The binder covers a patch of β-strands and loops on the RimM N-terminal domain-containing protein of a Gemmatimonadota bacterium. A phenylalanine and neighboring nonpolar residues lie exposed there, bordered by arginines and acidic side chains.

Target sequence: MAREGRDADRYGALAPQEGRRTRQINASARDARRVVGRLRKPHGQHGEVAVFPLVEKPGTVFVPKARLYVLDEDRKVVAGPLVIARRRSYHREWLLGFEGVTSREAVEAWRDQLVAVDE

The starting design is a helical minibinder of 81 residues that lays its first two helices across this surface.

Starting sequence: SLRAIAGEIFSKLVGAAQLVERLAAGDDTPEVRRLERALLGVVDTFLDEEDPGDTDAQKLAKLQSILADLEAVIAQLEALQ

All structures and binding outcomes here are computed predictions, untested by experiment. Each round makes one or more swaps in the incumbent, the best design so far, and swaps carry forward only if the variant replaces it.

## Round 1: V43Y

Binder Val43, in helix 2, rests against target Arg38 and Phe52. With tyrosine there, predicted affinity falls sharply. The variant cannot be placed reliably on the target, so its contacts are unknown, but the ring is probably too large for the space.

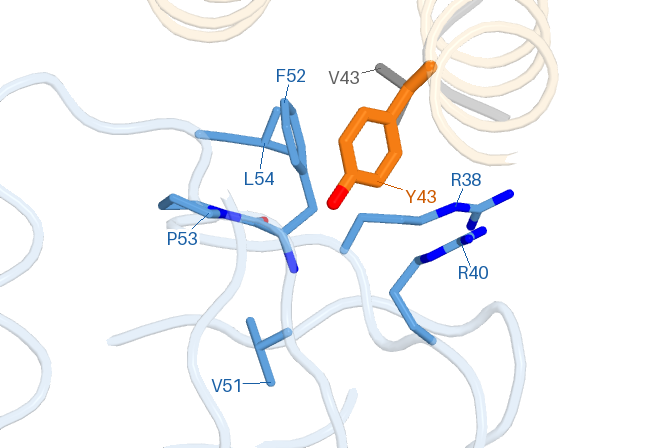
V43Y laid onto the incumbent's pose, with the old side chain gray, the new one orange, and target residues including Arg38 and Phe52 blue. Only one of the repeated predictions is pictured each time, with dashes for its possible hydrogen bonds; the text goes by what most predictions agree on, which may be fewer bonds.

## Round 2: L13I

In helix 1, binder Leu13 touches target Phe52. The isoleucine variant is predicted to bind more tightly and becomes the incumbent. Ile13 meets the same ring, while binder Phe46 loses contact with target Arg92. The differently branched side chain may fit better, though the contacts do not explain the gain.

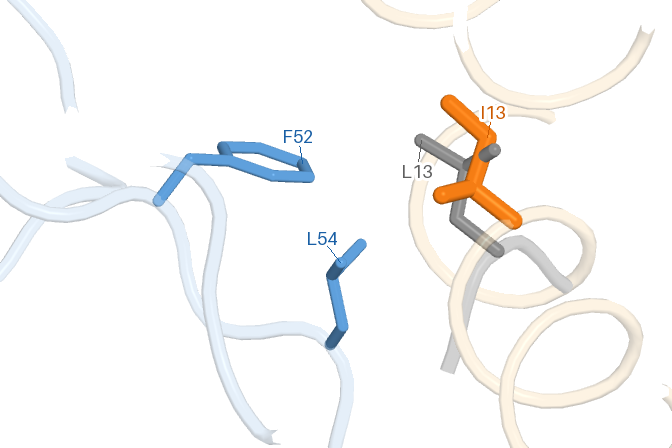
L13I beside target Phe52 and Leu54.

## Round 3: R33H/E36I

Both swaps lie in helix 2. Binder Arg33 hydrogen-bonds to the backbone of target Asp74 and sits near target Arg75, with which binder Glu36 forms a salt bridge. The variant is far inferior by the score. Neither new residue holds a lasting contact, and the binder shifts. Losing the polar links probably hurts, but the swaps cannot be judged separately.

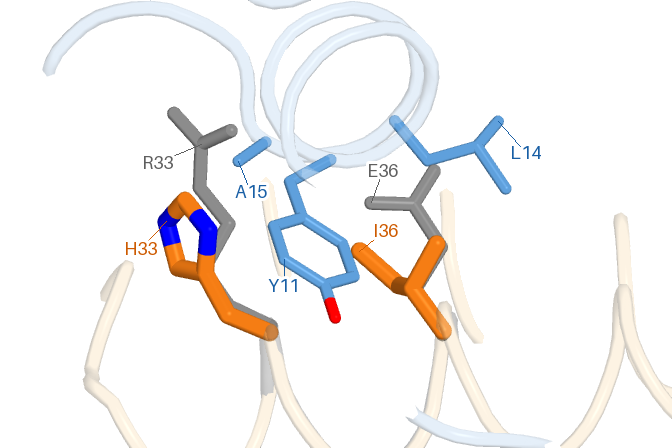
R33H/E36I, with the old binder laid onto the new pose, near target Tyr11, Leu14 and Ala15.

## Round 4: G26A

Binder Gly26 ends helix 1 and has no regular partner on the target. Alanine leaves predicted affinity about the same. It finds no partner either, suggesting that the added methyl group lies outside the interface.

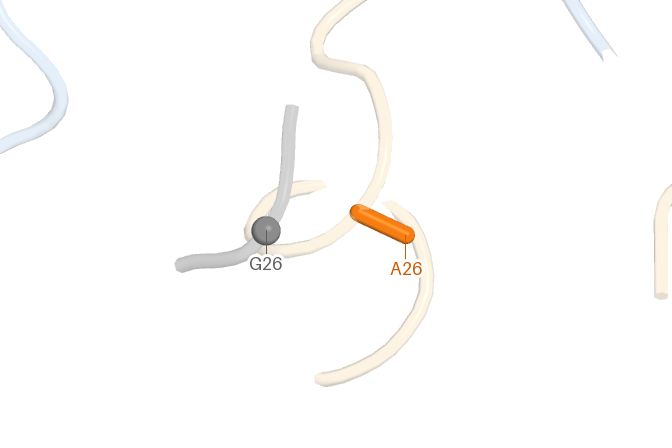
G26A, with no target residue near enough to draw.

## Round 5: D27V

Asp27, in the following binder loop, makes no persistent contact with the target. The valine variant is predicted to bind about as well. Valine also stays free, so the negative charge here seems dispensable.

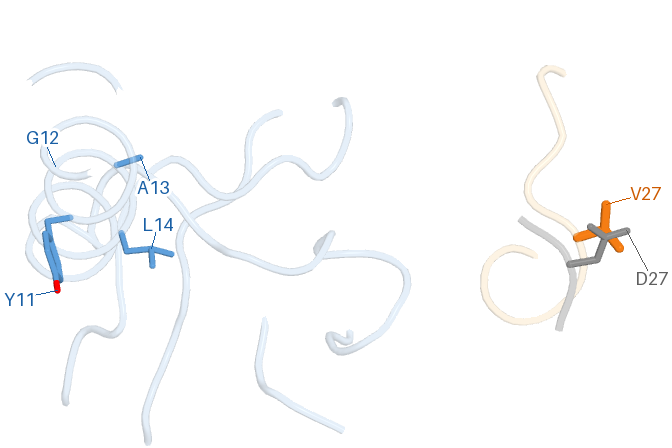
D27V with target Tyr11, Gly12, Ala13 and Leu14.

## Round 6: A25I/D27R

Neither binder Ala25, late in helix 1, nor loop residue Asp27 engages the target consistently. The double swap is level with the incumbent by the score. Ile25 grazes target Asp31, and Arg27 remains unpaired. Binder Asp28 gains a salt bridge to target Arg30 while binder Arg33 loses its hydrogen bond to target Asp74, changes that may cancel.

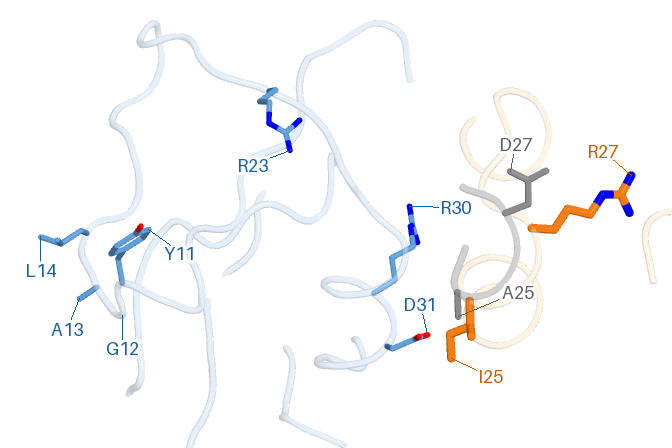
A25I/D27R with target residues including Arg23, Arg30 and Asp31.

## Round 7: V20E

Binder Val20, in helix 1, only brushes target Arg75. With glutamate, the design is predicted to bind more weakly. Glu20 forms salt bridges with target Arg30 and Arg75, but its neighbor Glu21 loses its hold on target Arg34 and Val35, including a hydrogen bond to the Val35 backbone. The new ion pairs apparently do not repay that loss.

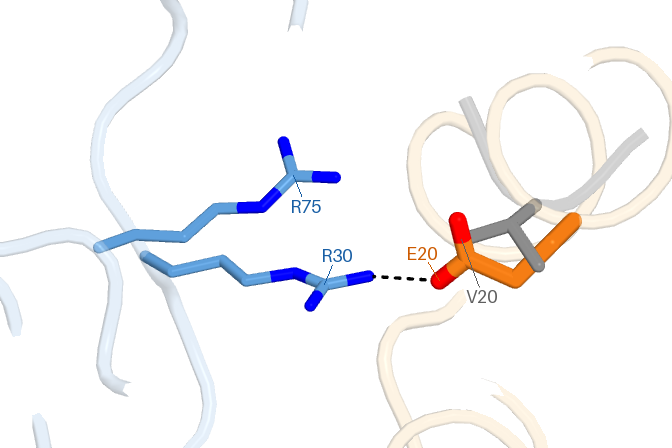
V20E with target Arg30 and Arg75.

## Round 8: V43R

In the incumbent, binder Val43 lies against target Phe52. The arginine variant is predicted to bind much worse. Arg43 keeps that contact and pairs with target Asp112, but it approaches target Arg38 and Arg40, and the pose moves. Repulsion may contribute, although bulk better explains why both tyrosine and arginine fare badly.

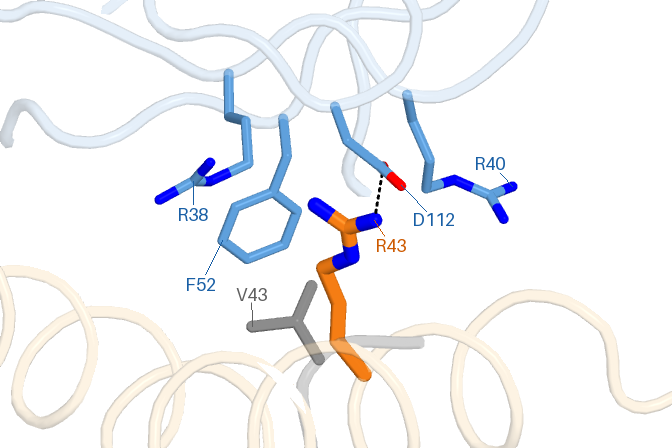
V43R among target Arg38, Arg40, Phe52 and Asp112.

## Round 9: D44T

Binder Asp44, in helix 2, forms a salt bridge with target Arg38, close to the like charge of target Glu73. Predicted affinity falls steeply with threonine. Thr44 hydrogen-bonds to Arg38, as does the backbone of binder Leu40, but neutral groups seem a poor substitute for a carboxylate.

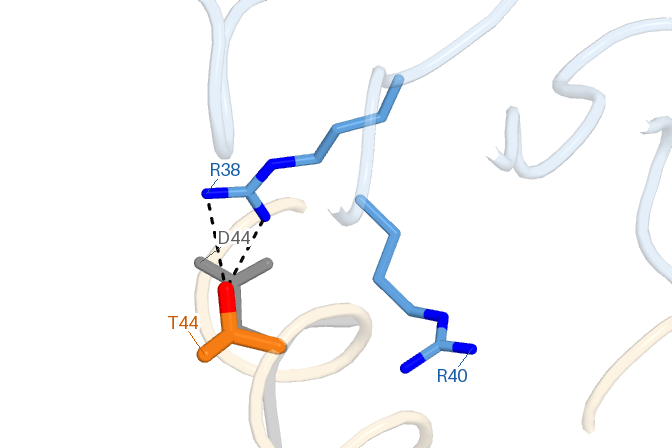
D44T facing target Arg38 and Arg40.

## Round 10: A6D

Early in helix 1, binder Ala6 makes glancing contact with target Arg92. Aspartate brings no appreciable change in predicted binding. Asp6 forms a salt bridge with Arg92, and binder Phe46 regains that arginine as the pose adjusts. An exposed ion pair may gain little over contact with water.

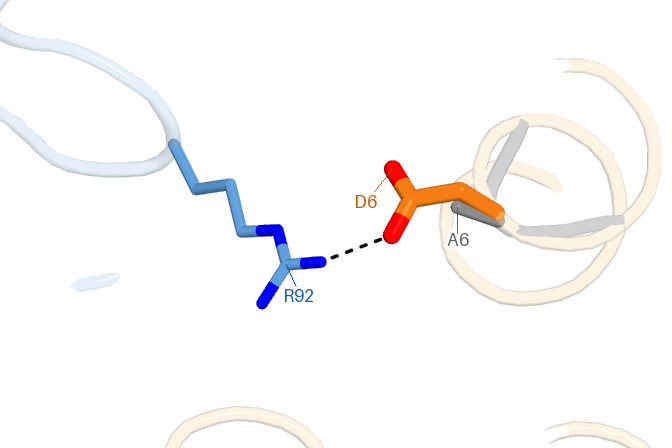
A6D near target Arg92, with the old binder laid onto the new pose.

## Round 11: A24K/E49S

Binder Ala24 in helix 1 and Glu49 in helix 2 both lack stable target contacts. The variant is superior by the score, and both swaps join L13I in the incumbent. Lys24 lies along target Arg75 despite their like charges, Ser49 has no lasting partner, and the binder repositions. The lysine's long hydrocarbon stem may help, but neither swap can be credited alone.

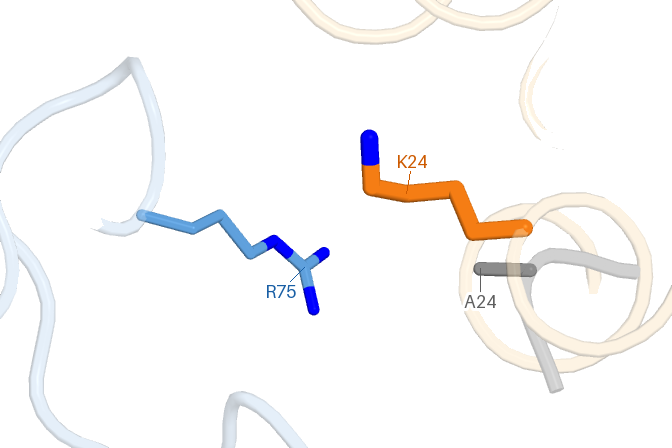
A24K next to target Arg75.

## Round 12: F10A/D44T

Binder Phe10, in helix 1, nestles against target Phe52, Pro53 and Arg92, while binder Asp44 pairs with target Arg38. This variant is predicted to bind worse. Ala10 reaches only Phe52, Thr44 offers a hydrogen bond in place of the salt bridge, and binder Val43 parts from Phe52. D44T was damaging alone, so the effect of removing the ring remains uncertain.

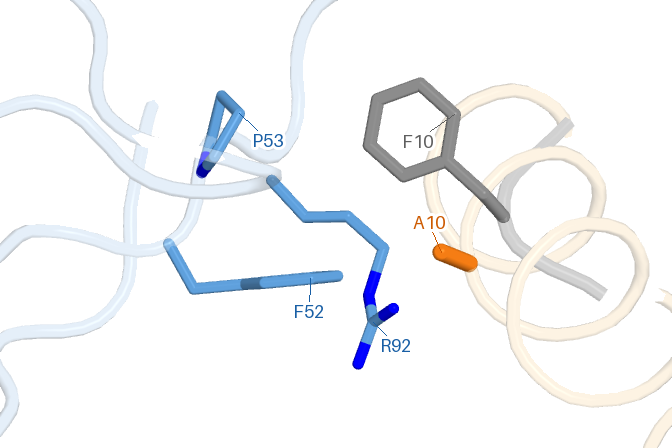
F10A with target Phe52, Pro53 and Arg92.

## Round 13: A25D

Binder Ala25 has no firm contact with the target in the incumbent. Predicted affinity is essentially unchanged with aspartate. Although the pose moves, Asp25 also stays unengaged, presumably leaving its charge in water.

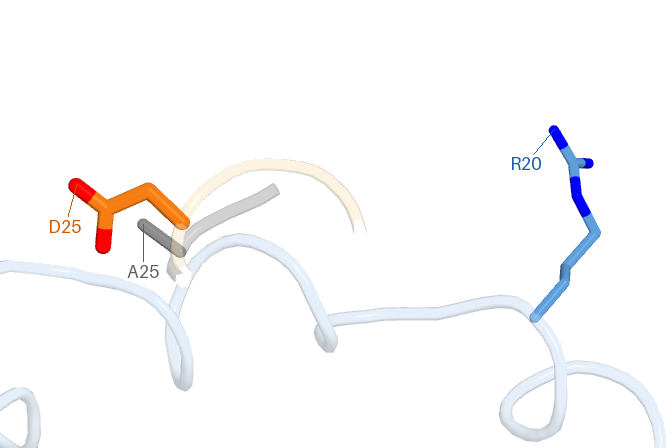
A25D with target Arg20.

## Round 14: A6G

Binder Ala6 still just skims target Arg92. By the score, the glycine variant roughly ties the incumbent. Gly6 keeps the same faint contact. Taken with A6D, this suggests that the interface asks little of position 6.

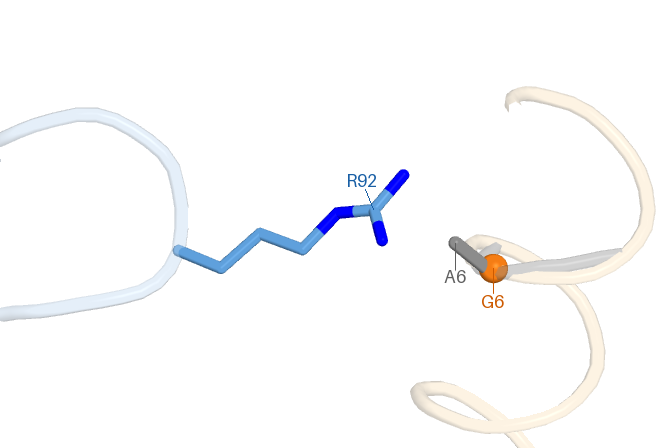
A6G beside target Arg92, with the old binder laid onto the new pose.

## Round 15: Q18H

Binder Gln18, in helix 1, lightly touches target Leu54 and Glu56. With histidine, the design is predicted to bind about equally well. His18 hydrogen-bonds to target Arg34 in a shifted pose, perhaps trading one peripheral contact for another of similar worth.

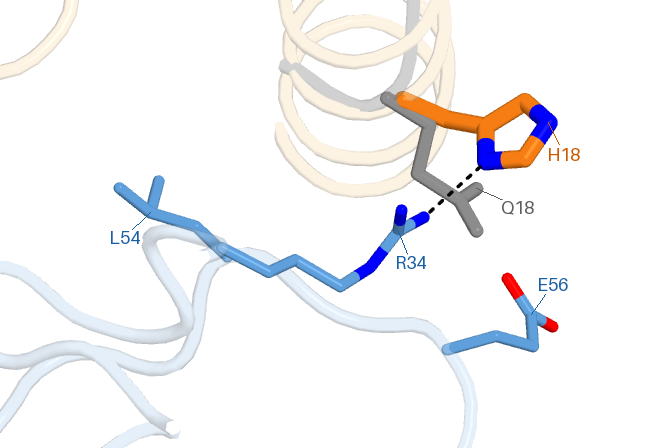
Q18H with target Arg34, Leu54 and Glu56.

## Round 16: A17L

Binder Ala17 sits against target Leu54 from helix 1. The leucine variant is predicted to bind far more weakly. Leu17 still meets Leu54, but the binder moves and its Glu21 separates from target Arg34 and Val35. The larger side chain probably wedges the helix away from the surface.

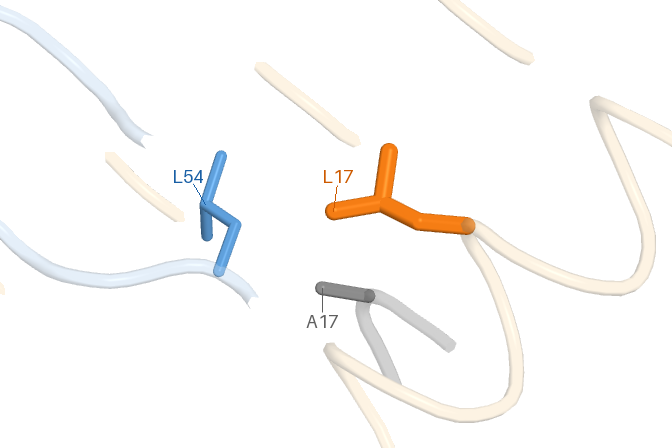
A17L against target Leu54.

## Round 17: D44N

Binder Asp44, paired with target Arg38, becomes a neutral amide of nearly the same shape. Predicted affinity falls a long way. Asn44 keeps only a hydrogen bond to Arg38. Binder Asp48 also loses its salt bridge to target Arg40, and binder Leu40 leaves target Glu73. Together with D44T, this points to charge as the important property.

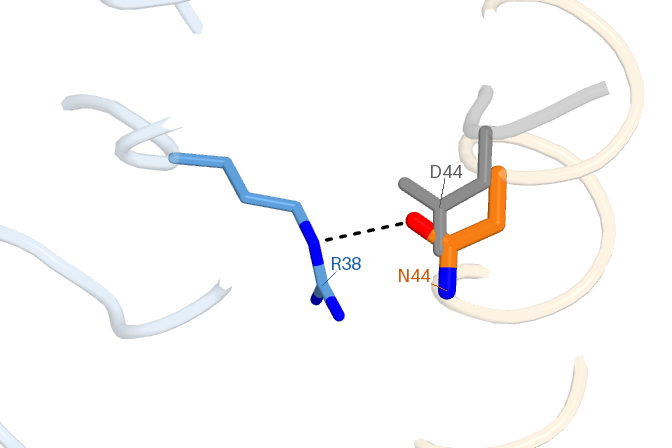
D44N facing target Arg38.

## Round 18: L47A

Binder Leu47, in helix 2, leans on target Arg40 and Phe52, and its backbone hydrogen-bonds to that arginine. The alanine variant is predicted to bind better and becomes the incumbent. Ala47 touches target Phe52 and Glu93. As the binder resettles, its Lys24 gains a hydrogen bond to the backbone of target Glu73, while its Glu21 loses the one to target Val35. A smaller residue may allow better seating overall.

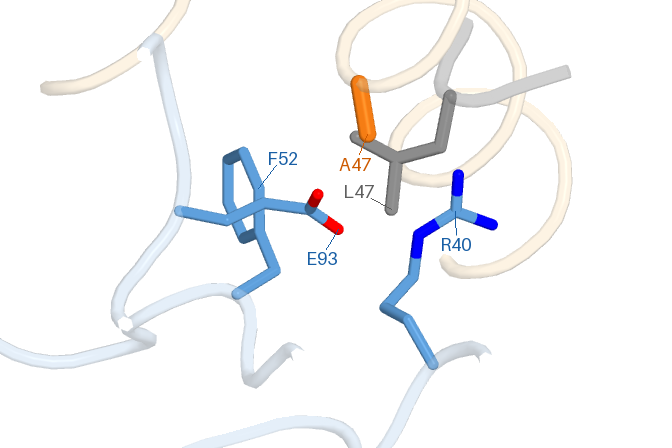
L47A with target Arg40, Phe52 and Glu93.

## Round 19: F10Y/L40Q

Binder Phe10 now contacts target Phe52, Pro53 and Glu56, and binder Leu40, in helix 2, lies along target Arg38. Predicted affinity stays about level, so the incumbent remains. Tyr10 retains Phe52 and Pro53 and hydrogen-bonds to the backbone of target Val55, while Gln40 keeps Arg38. Binder Arg33 gains salt bridges to target Glu73 and Asp74, but binder Ala47 leaves Phe52. Gains and losses may balance.

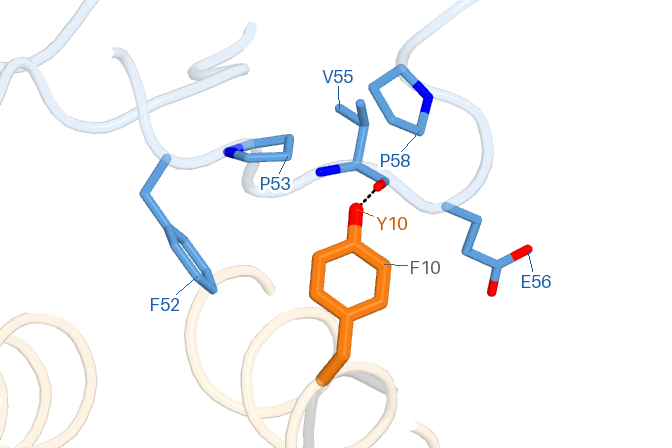
F10Y with target residues including Phe52, Pro53, Val55 and Glu56.

## The final design

The best design of the series carries L13I/A24K/L47A/E49S. It is predicted to bind far more tightly than the start, and its interface is modelled with confidence.

Final sequence: SLRAIAGEIFSKIVGAAQLVERLKAGDDTPEVRRLERALLGVVDTFADSEDPGDTDAQKLAKLQSILADLEAVIAQLEALQ

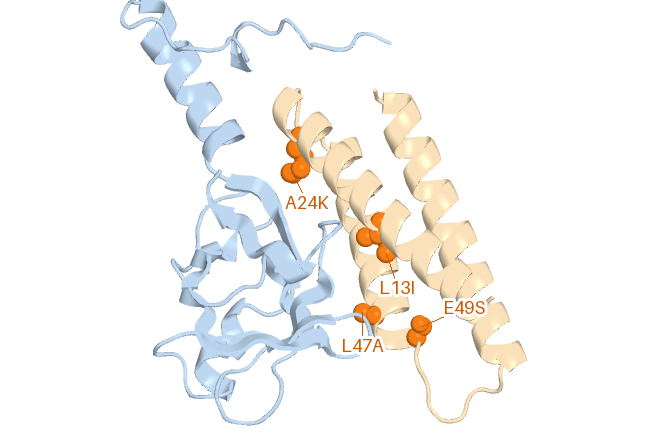
The final complex, with the target pale blue, the binder pale orange, and the side chains of L13I/A24K/L47A/E49S as orange spheres.

## What this target wants

The predictions favor a closely fitted nonpolar face. Binder Phe10, Ile13, Val43, Phe46 and Ala47 surround target Phe52, while binder Val14 and Ala17 cover target Leu54. Isoleucine is preferred to leucine at binder position 13, alanine to leucine at 17 and 47, and compact valine to the larger residues tried at 43.

Around that core, they favor acids facing the target's arginines. The clearest case is binder Asp44, which finally pairs with target Arg38 and Arg40. Binder Asp48 also reaches target Arg40, and binder Glu21 and Glu36 pair with target Arg75. Binder Lys24 and Ser49, favored as a pair, end up hydrogen-bonded to target Glu73 and Arg92, respectively.

The swaps tried at binder positions 6, 18 and 25 to 27 make little predicted difference. The predictions argue against adding bulk at 17 or 43, neutralizing 44, giving up the polar contacts of 33 and 36 together, or placing glutamate at 20, where new salt bridges come with the loss of a neighbor's contacts.